The target was an Ada metal-binding domain-containing protein from Pseudomonas, or possibly one domain of it. The site combined a largely nonpolar stretch near the N-terminus, neighbouring loops with accessible backbone, and helices carrying aromatic and acidic side chains.

Target sequence: MNIQTALLPPHAEMVRAMLERDTAYEGVFFTAVKTTGIFCRPSCTARKPKPENVEFFAHADDCLSAGYRACLRCKPLDAAAIAPDWVQR

The starting binder was a 119-residue nanobody: QVQLVESGGGLVQAGGSLRLSCAASGITLRSANTGWYRQAPGKERELVAGIIKRSSKAYYADSVKGRFTISRDNAKNTVYLQMNSLKPEDTAVYYCAARRRPYSSSDYWGQGTQVTVSS

Here is the predicted structure of the unmutated complex.
């Protein structure tokens, strides 16, 4: 079953985490900015988009399938963001 | 190979409590985002609660907030769902799910445990 909402936090929590750059949500969701076509980590240091211009995805490949490209600043496809959690401490 | 095994389901009267367990092997839950989901007959699977890797931060569906508590025991590599003040509407198959990596939609799911709340 490939239901995006099945593994996503409630919308209001994701909006809060994005606006606060809450690093606890790293790997929990990705922020796709409709106006730029770019997707980011929740912790991205770039200017915060308006919430109405964002959609959220549970997985990076869903962002790619939807036509978004990876942010060059936060590099959401880098190994630290998507690597097997075995190596993250 | 990753395996998630749910237990603790059963039949309980409305107002009662149950504690579900999700024991994991092949994946370290401290380093994984884990959640509980449920599916009632004829309905889509829905979020119940989630707990974030390397922290005690948790989130809940509005329908269970204040009644259910998710927790993780890192030493036992197990995630729990304490369900209090159960209602007939909570009747469903409850699934544990874990995400080791955020790139693909390949998440790990348990087989589910039935919770039935009678009035």
């Amino acid at each position: 079953m490939n239901i995006q909402t099945a593994l996503l936090p409630p919308h209001a929590e994701m909006v809060r985490a994005m606006l606060e750059r809450d690093t606890a949500y790293e790997g929990v969701f990705f922020t796709a900015v409709k106006t730029t076509g770019i997707f980011c980590r929740p912790s991205c240091t770039a200017r915060k988009p308006k919430p109405e211009n964002v959609e959220f995805f549970a997985h990076a490949d869903d962002c790619l399938s939807a036509g978004y490209r990876a942010c060059l600043r936060c590099k959401p496809l880098d190994a630290a963001a998507i690597a097997p959690d075995w190596v993250q401490r | 190979q990753v395996q998630l095994v749910e237990s603790g389901g059963g039949l309980v009267q409305a107002g009662g409590s149950l504690r579900l367990s999700c024991a994991a092997s092949g994946i370290t839950l401290r380093s994984a985002n884990t959640g509980w989901y449920r599916q009632a007959p004829g309905k889509e699977r829905e979020l119940v609660a989630g707990i974030i890797k390397r922290s005690s931060k948790a989130y809940y569906a509005d329908s269970v907030k204040g009644r259910f508590t998710i927790s993780r025991d890192n030493a036992k590599n197990t995630v729990y769902l304490q369900m209090n003040s159960l209602k007939p509407e909570d009747t469903a198959v409850y699934y544990c799910a874990a995400r080791r990596r955020p790139y693909s939609s390949s998440d790990y799911w348990g087989q589910g445990t039935q919770v039935t709340v009678s009035s």

Every structure and outcome here was computed, with binding predicted from modelled interfaces and never measured. Residues are numbered sequentially along each chain, without an antibody numbering scheme.

At the outset, the nanobody's CDR3 lay against target residues G27 to F30 and A58 to D61. Its CDR2 covered A24 and Y25, and its framework met the N-terminal stretch. Each variant was built on the best design so far and compared with it.

The first variant was T34A+K53R. In CDR1, T34 had no stable target contact, while K53 in CDR2 only grazed the target's E26. Predicted affinity stood above that of the starting design, and both mutations were kept. R53 formed a salt bridge with target D85, and A34 brushed L7. Arginine's reach and broad charged tip plausibly suited the aspartate, although the two mutations were not tested separately.

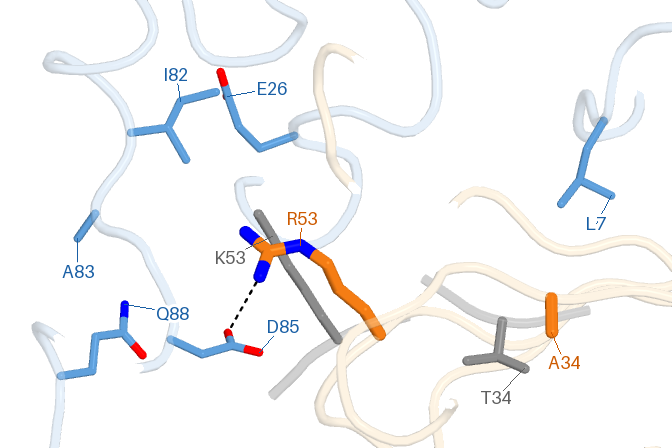
T34A+K53R near target L7, E26 and D85, with old side chains in gray, new ones in orange and target residues in blue. Each close-up shows one of several predicted models, with close polar atoms joined by dashes; the discussion ignores those that don't recur across predictions.

Next came S31G+I52M. S31 in CDR1 lightly touched the target's D85, and I52 in CDR2 rested on A24 and Y25. This binder was expected to bind far less avidly and was dropped. It had no reliable modelled pose, so contacts could not explain the loss. Glycine may have loosened the loop, or flexible methionine may have fitted less well than isoleucine.

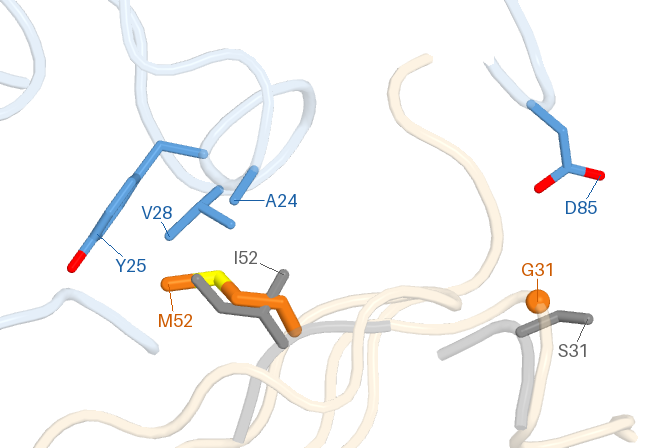
S31G+I52M beside target A24, Y25, V28 and D85.

R101S+S104Q+S105K altered CDR3, where R101 had no steady partner and both serines skimmed the target's H59. The change seemed to help predicted binding, and all three mutations were carried forward. The backbone of S101 hydrogen-bonded to H59, while Q104 and K105 made only glancing contacts, including with target D61. Elsewhere, the binder's R53 settled against W86. A smaller residue at 101 may have let the loop sit better, with lysine complementing the acidic surface nearby.

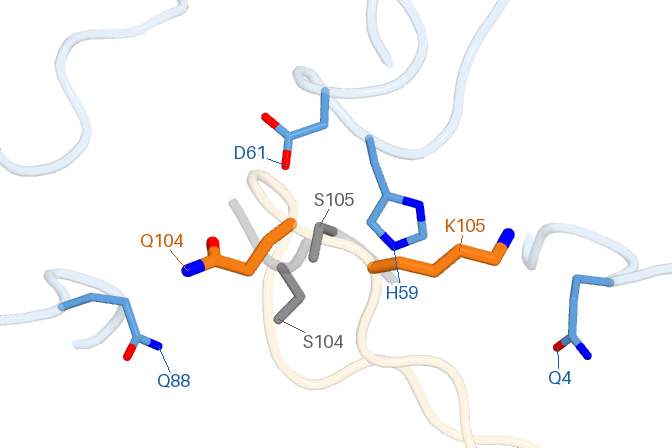
S104Q and S105K near target Q4, H59, D61 and Q88.

Y59F+R99Y changed a CDR2 tyrosine lying on target P9 and Y25, and a CDR3 arginine that lay against L7, V28, A58 and H59 and hydrogen-bonded to the backbone of V28 and A58. Computed affinity moved sharply downward, and the variant was discarded. F59 still found P9 and P10, and Y99 touched L7 and H59, but the arginine's hydrogen bonds were gone. A rigid ring may have fitted that space poorly, though the missing hydroxyl at 59 could also have mattered.

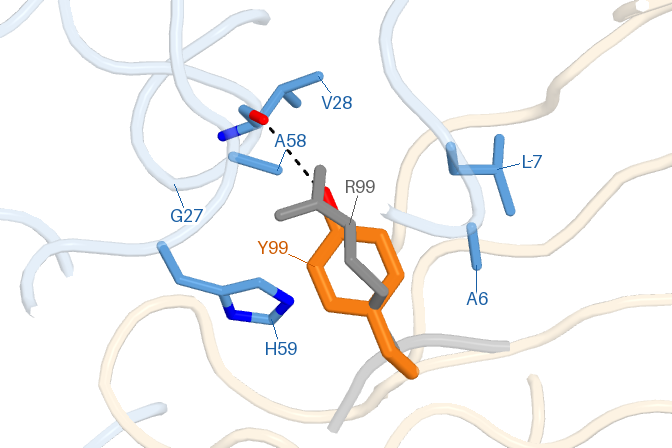
R99Y among target L7, G27, V28, A58 and H59.

In N33H+S101M, the outgoing CDR1 asparagine had hydrogen-bonded to the backbone of target G27, and the serine's backbone to H59. The calculations indicated that the pair disfavored complex formation, so it was not kept. H33 leaned on L7 and V28, and M101 on G27 and V28. Both hydrogen bonds disappeared, as did a salt bridge from the binder's R54 to D85. The new packing apparently did not make up for these losses.

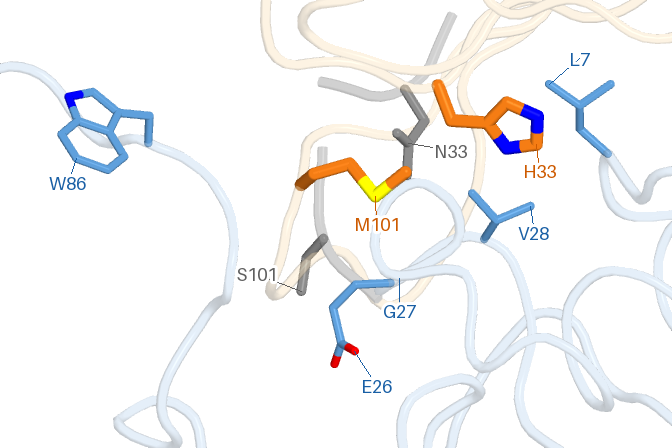
N33H+S101M near target L7, G27 and V28.

R53K+Q104S+K105S restored three starting residues. R53 had engaged the target's D85 and W86, whereas Q104 and K105 sat loosely near H59 and D61. According to the prediction, this variant bound worse, and it was set aside. K53 merely grazed E26, the serines touched the target only lightly, and R54 also lost D85. Giving up those salt bridges was a likely cost, though the CDR3 mutations may have contributed.

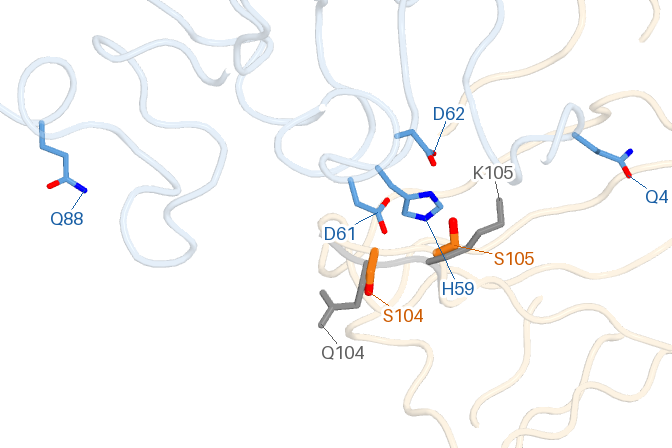
Q104S and K105S near target H59, D61 and D62.

Y59V+P102K+Q104E replaced the tyrosine on target P9 and Y25, the glutamine near D61, and a CDR3 proline nestled against G27, F30 and W86, its backbone bonded to A60. Predicted affinity fell far below that of the best design so far, and the mutations were abandoned. No dependable pose emerged. Possible causes included lost aromatic packing, a charge in the proline's nonpolar niche, and repulsion between glutamate and the target's aspartates.

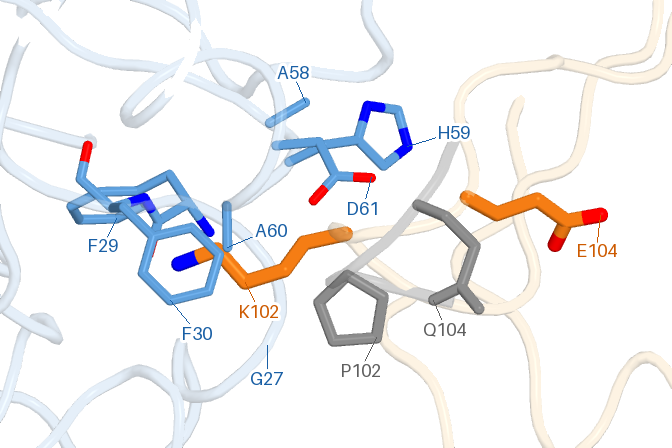
P102K and Q104E laid onto the earlier design's pose, near target G27, F30, A60 and D61.

I52E+R54K changed two CDR2 residues: the isoleucine against target Y25 and V28, and the arginine paired with D85. The resulting binder was expected to bind much less avidly and was rejected. Its position on the target was uncertain, but burying glutamate against a nonpolar patch would probably have been costly, even with the positive charge at 54 preserved.

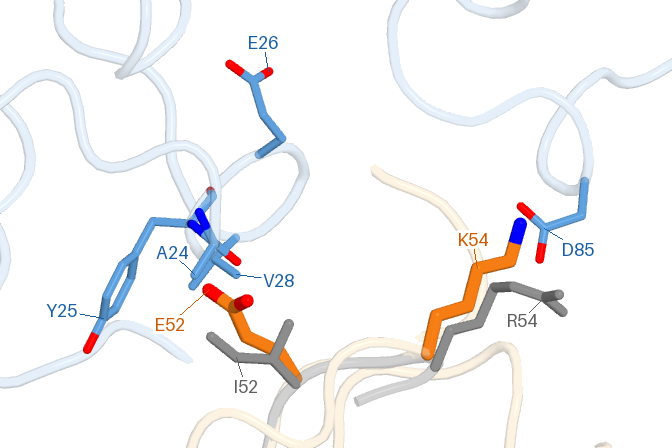
I52E+R54K superimposed on the earlier design's pose, beside target Y25, V28 and D85.

I52V+Y59F+D107N made three conservative substitutions. I52 had touched target Y25 and V28, Y59 had touched P9 and Y25, and D107 in CDR3 had hydrogen-bonded to H59. The change seemed to hurt predicted binding badly and was not adopted. Without a trustworthy pose, the cause stayed open. Still, removing just a methyl group, a hydroxyl and a charge was together enough to upset the modelled complex.

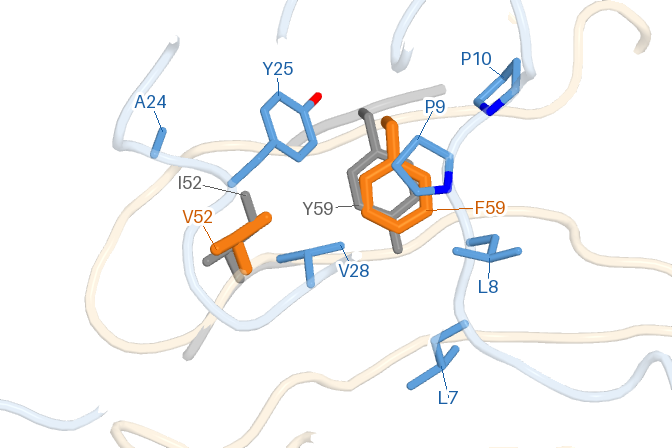
I52V and Y59F near target P9, P10, Y25 and V28.

R53K+R99V+K105S removed the arginine on target D85 and W86, the arginine bonded to the V28 and A58 backbone, and the lysine loosely touching H59 and D61. Modelled affinity moved downward, and the best design so far stayed in place. K53 again only brushed E26, V99 contacted just L7, and S105 rested on H59. The lost salt bridge and hydrogen bonds offered a plausible explanation.

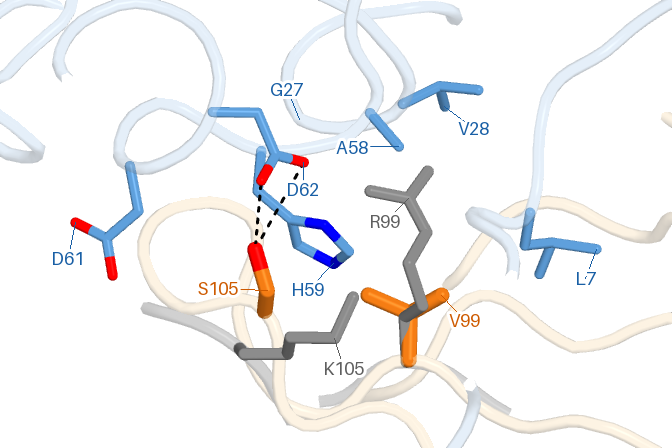
R99V and K105S near target L7, V28, A58 and H59.

S31N+R99L paired a swap of that same CDR3 arginine with one at S31, which skimmed target D85 and W86. The calculations indicated that this was roughly neutral toward complex formation, and it was not carried forward. L99 lay against H59 without the arginine's hydrogen bonds, and N31 hardly touched D85. However, the binder's S101 gained packing and a hydrogen bond with W86, which may have compensated. Arginine at 99 was therefore replaceable in at least one setting.

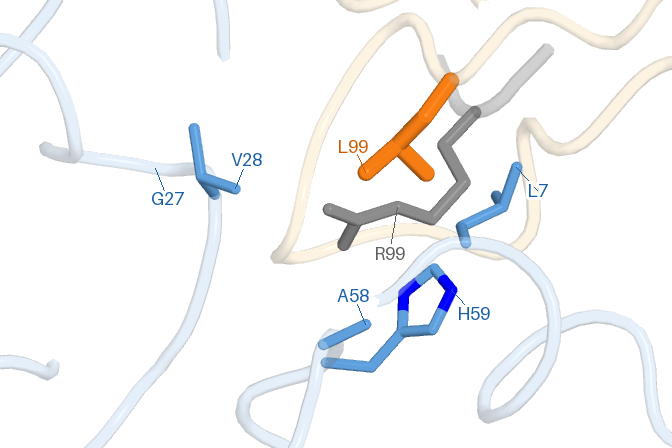
R99L beside target L7, V28, A58 and H59.

N33L+D107L exchanged two polar residues, which had hydrogen-bonded to the target's G27 backbone and H59 respectively. According to the prediction, this variant bound better, and it became the best design so far. L33 settled on L7 and V28, L107 covered T5 and A6, and the framework's Y37 gained a hydrogen bond to the Q4 backbone. Burying nonpolar surface probably outweighed the lost bonds. Histidine at 33 had reached the same partners in an unsuccessful variant, so side-chain character or the accompanying mutation presumably mattered.

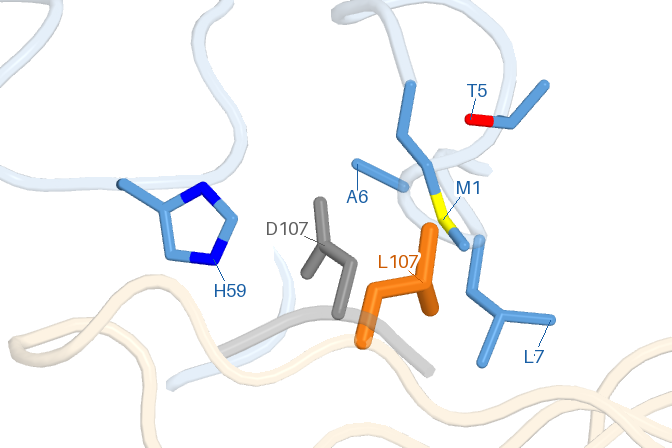
D107L near target T5, A6, L7 and H59.

Y103T+L107D took away the leucine on target T5 and A6, along with a CDR3 tyrosine that sat among F30, A60, L77, A79 and W86 and hydrogen-bonded to the P76 backbone. Predicted affinity stood below that of the best design so far, so neither was kept. T103 made only a backbone hydrogen bond with D61, D107 retained just A6, and the binder's Y37 lost Q4 and T5. Threonine was probably too small to fill the tyrosine's pocket.

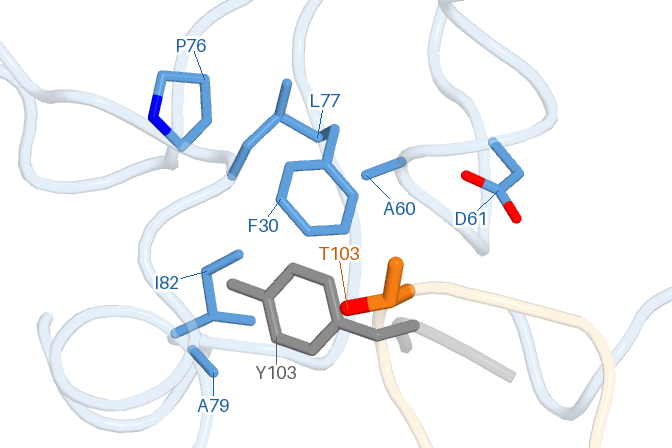
Y103T among target F30, A60, D61, P76 and L77.

Y59A+Y103F changed that pocket tyrosine and Y59, which now lay on target P9 and P10 and hydrogen-bonded to the L7 backbone. This binder was expected to bind far less avidly and was discarded. No convincing pose was found. Both mutations removed a hydrogen-bonding hydroxyl, and alanine also removed a ring, so either could have been responsible.

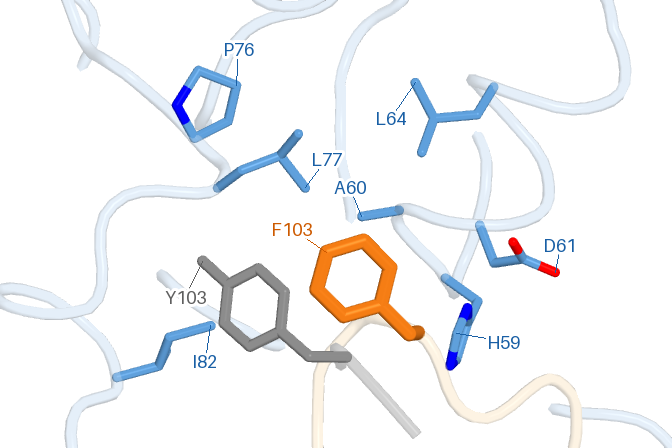
Y103F near target A60, P76, L77 and I82.

Y59F+P102V revisited the tyrosine bonded to target L7 and the proline against G27, F30 and W86. The change seemed to hurt predicted binding severely, and it was dropped. F59 touched L8, P9 and P10 but lost the hydrogen bond. V102 kept G27, F30 and the backbone bond to A60, adding V28 and A58 while losing W86. The binder's R99 also let go of the G27 and A58 backbone, suggesting that proline had helped hold CDR3 in shape.

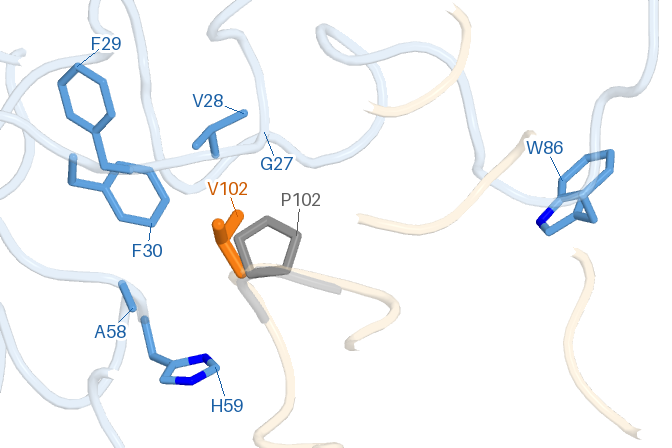
P102V among target G27, V28, F30, A58 and W86.

A34N+R99Q replaced an alanine that grazed target L7 and the arginine, by then hydrogen-bonded to the backbone of A6, G27, V28 and A58. Computed affinity moved steeply downward, and the variant was rejected. Q99 held on to only A58 and H59, N34 still just brushed L7, and the binder's Y37 lost Q4 and T5. Glutamine probably could not span the same backbone groups, but since leucine had been tolerated earlier, the asparagine may have shared the blame.

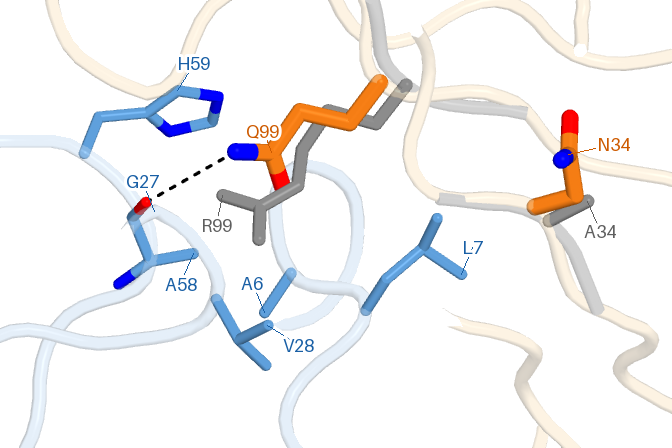
A34N+R99Q near target A6, L7, G27, V28 and A58.

The best design overall was the one reached with N33L+D107L. It carried N33L+T34A+K53R+R101S+S104Q+S105K+D107L, had a confidently modelled interface, and was predicted to bind far better than the start.

Final sequence: QVQLVESGGGLVQAGGSLRLSCAASGITLRSALAGWYRQAPGKERELVAGIIRRSSKAYYADSVKGRFTISRDNAKNTVYLQMNSLKPEDTAVYYCAARRSPYQKSLYWGQGTQVTVSS

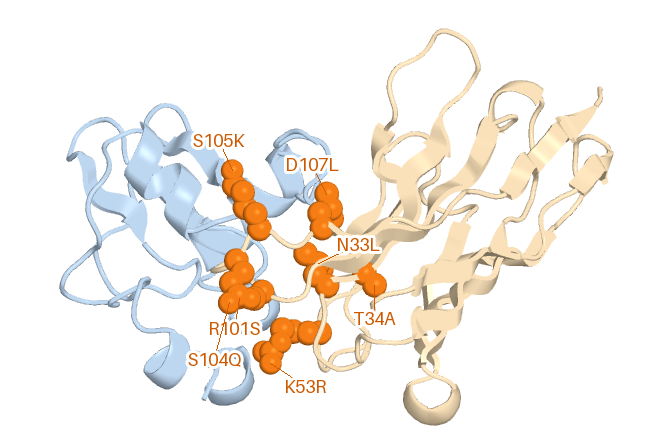
The final complex, with the target in pale blue, the binder in pale orange and side chains that differ from the start as orange spheres.

For this target, the predictions favored nonpolar cover on T5 to L7 and on Y25 and V28, supplied by the binder's L33, L107 and I52. They favored tyrosines at binder positions 37, 59 and 103, combining packing with hydrogen bonds to the target's backbone, and a proline at 102 against F30 and W86. Positive side chains suited the acidic patches: R53 and R54 at target D85, K105 at D62, and K57 at D22. Arginine at 99 tied together several stretches of target backbone, although one leucine variant held level.

The things to avoid were replacing Y59, I52 or P102, which always accompanied large predicted losses, altering Y103, and returning to lysine at 53. Charges facing the nonpolar patches also looked unfavorable. Because every variant combined mutations, these preferences remained inferences about individual positions.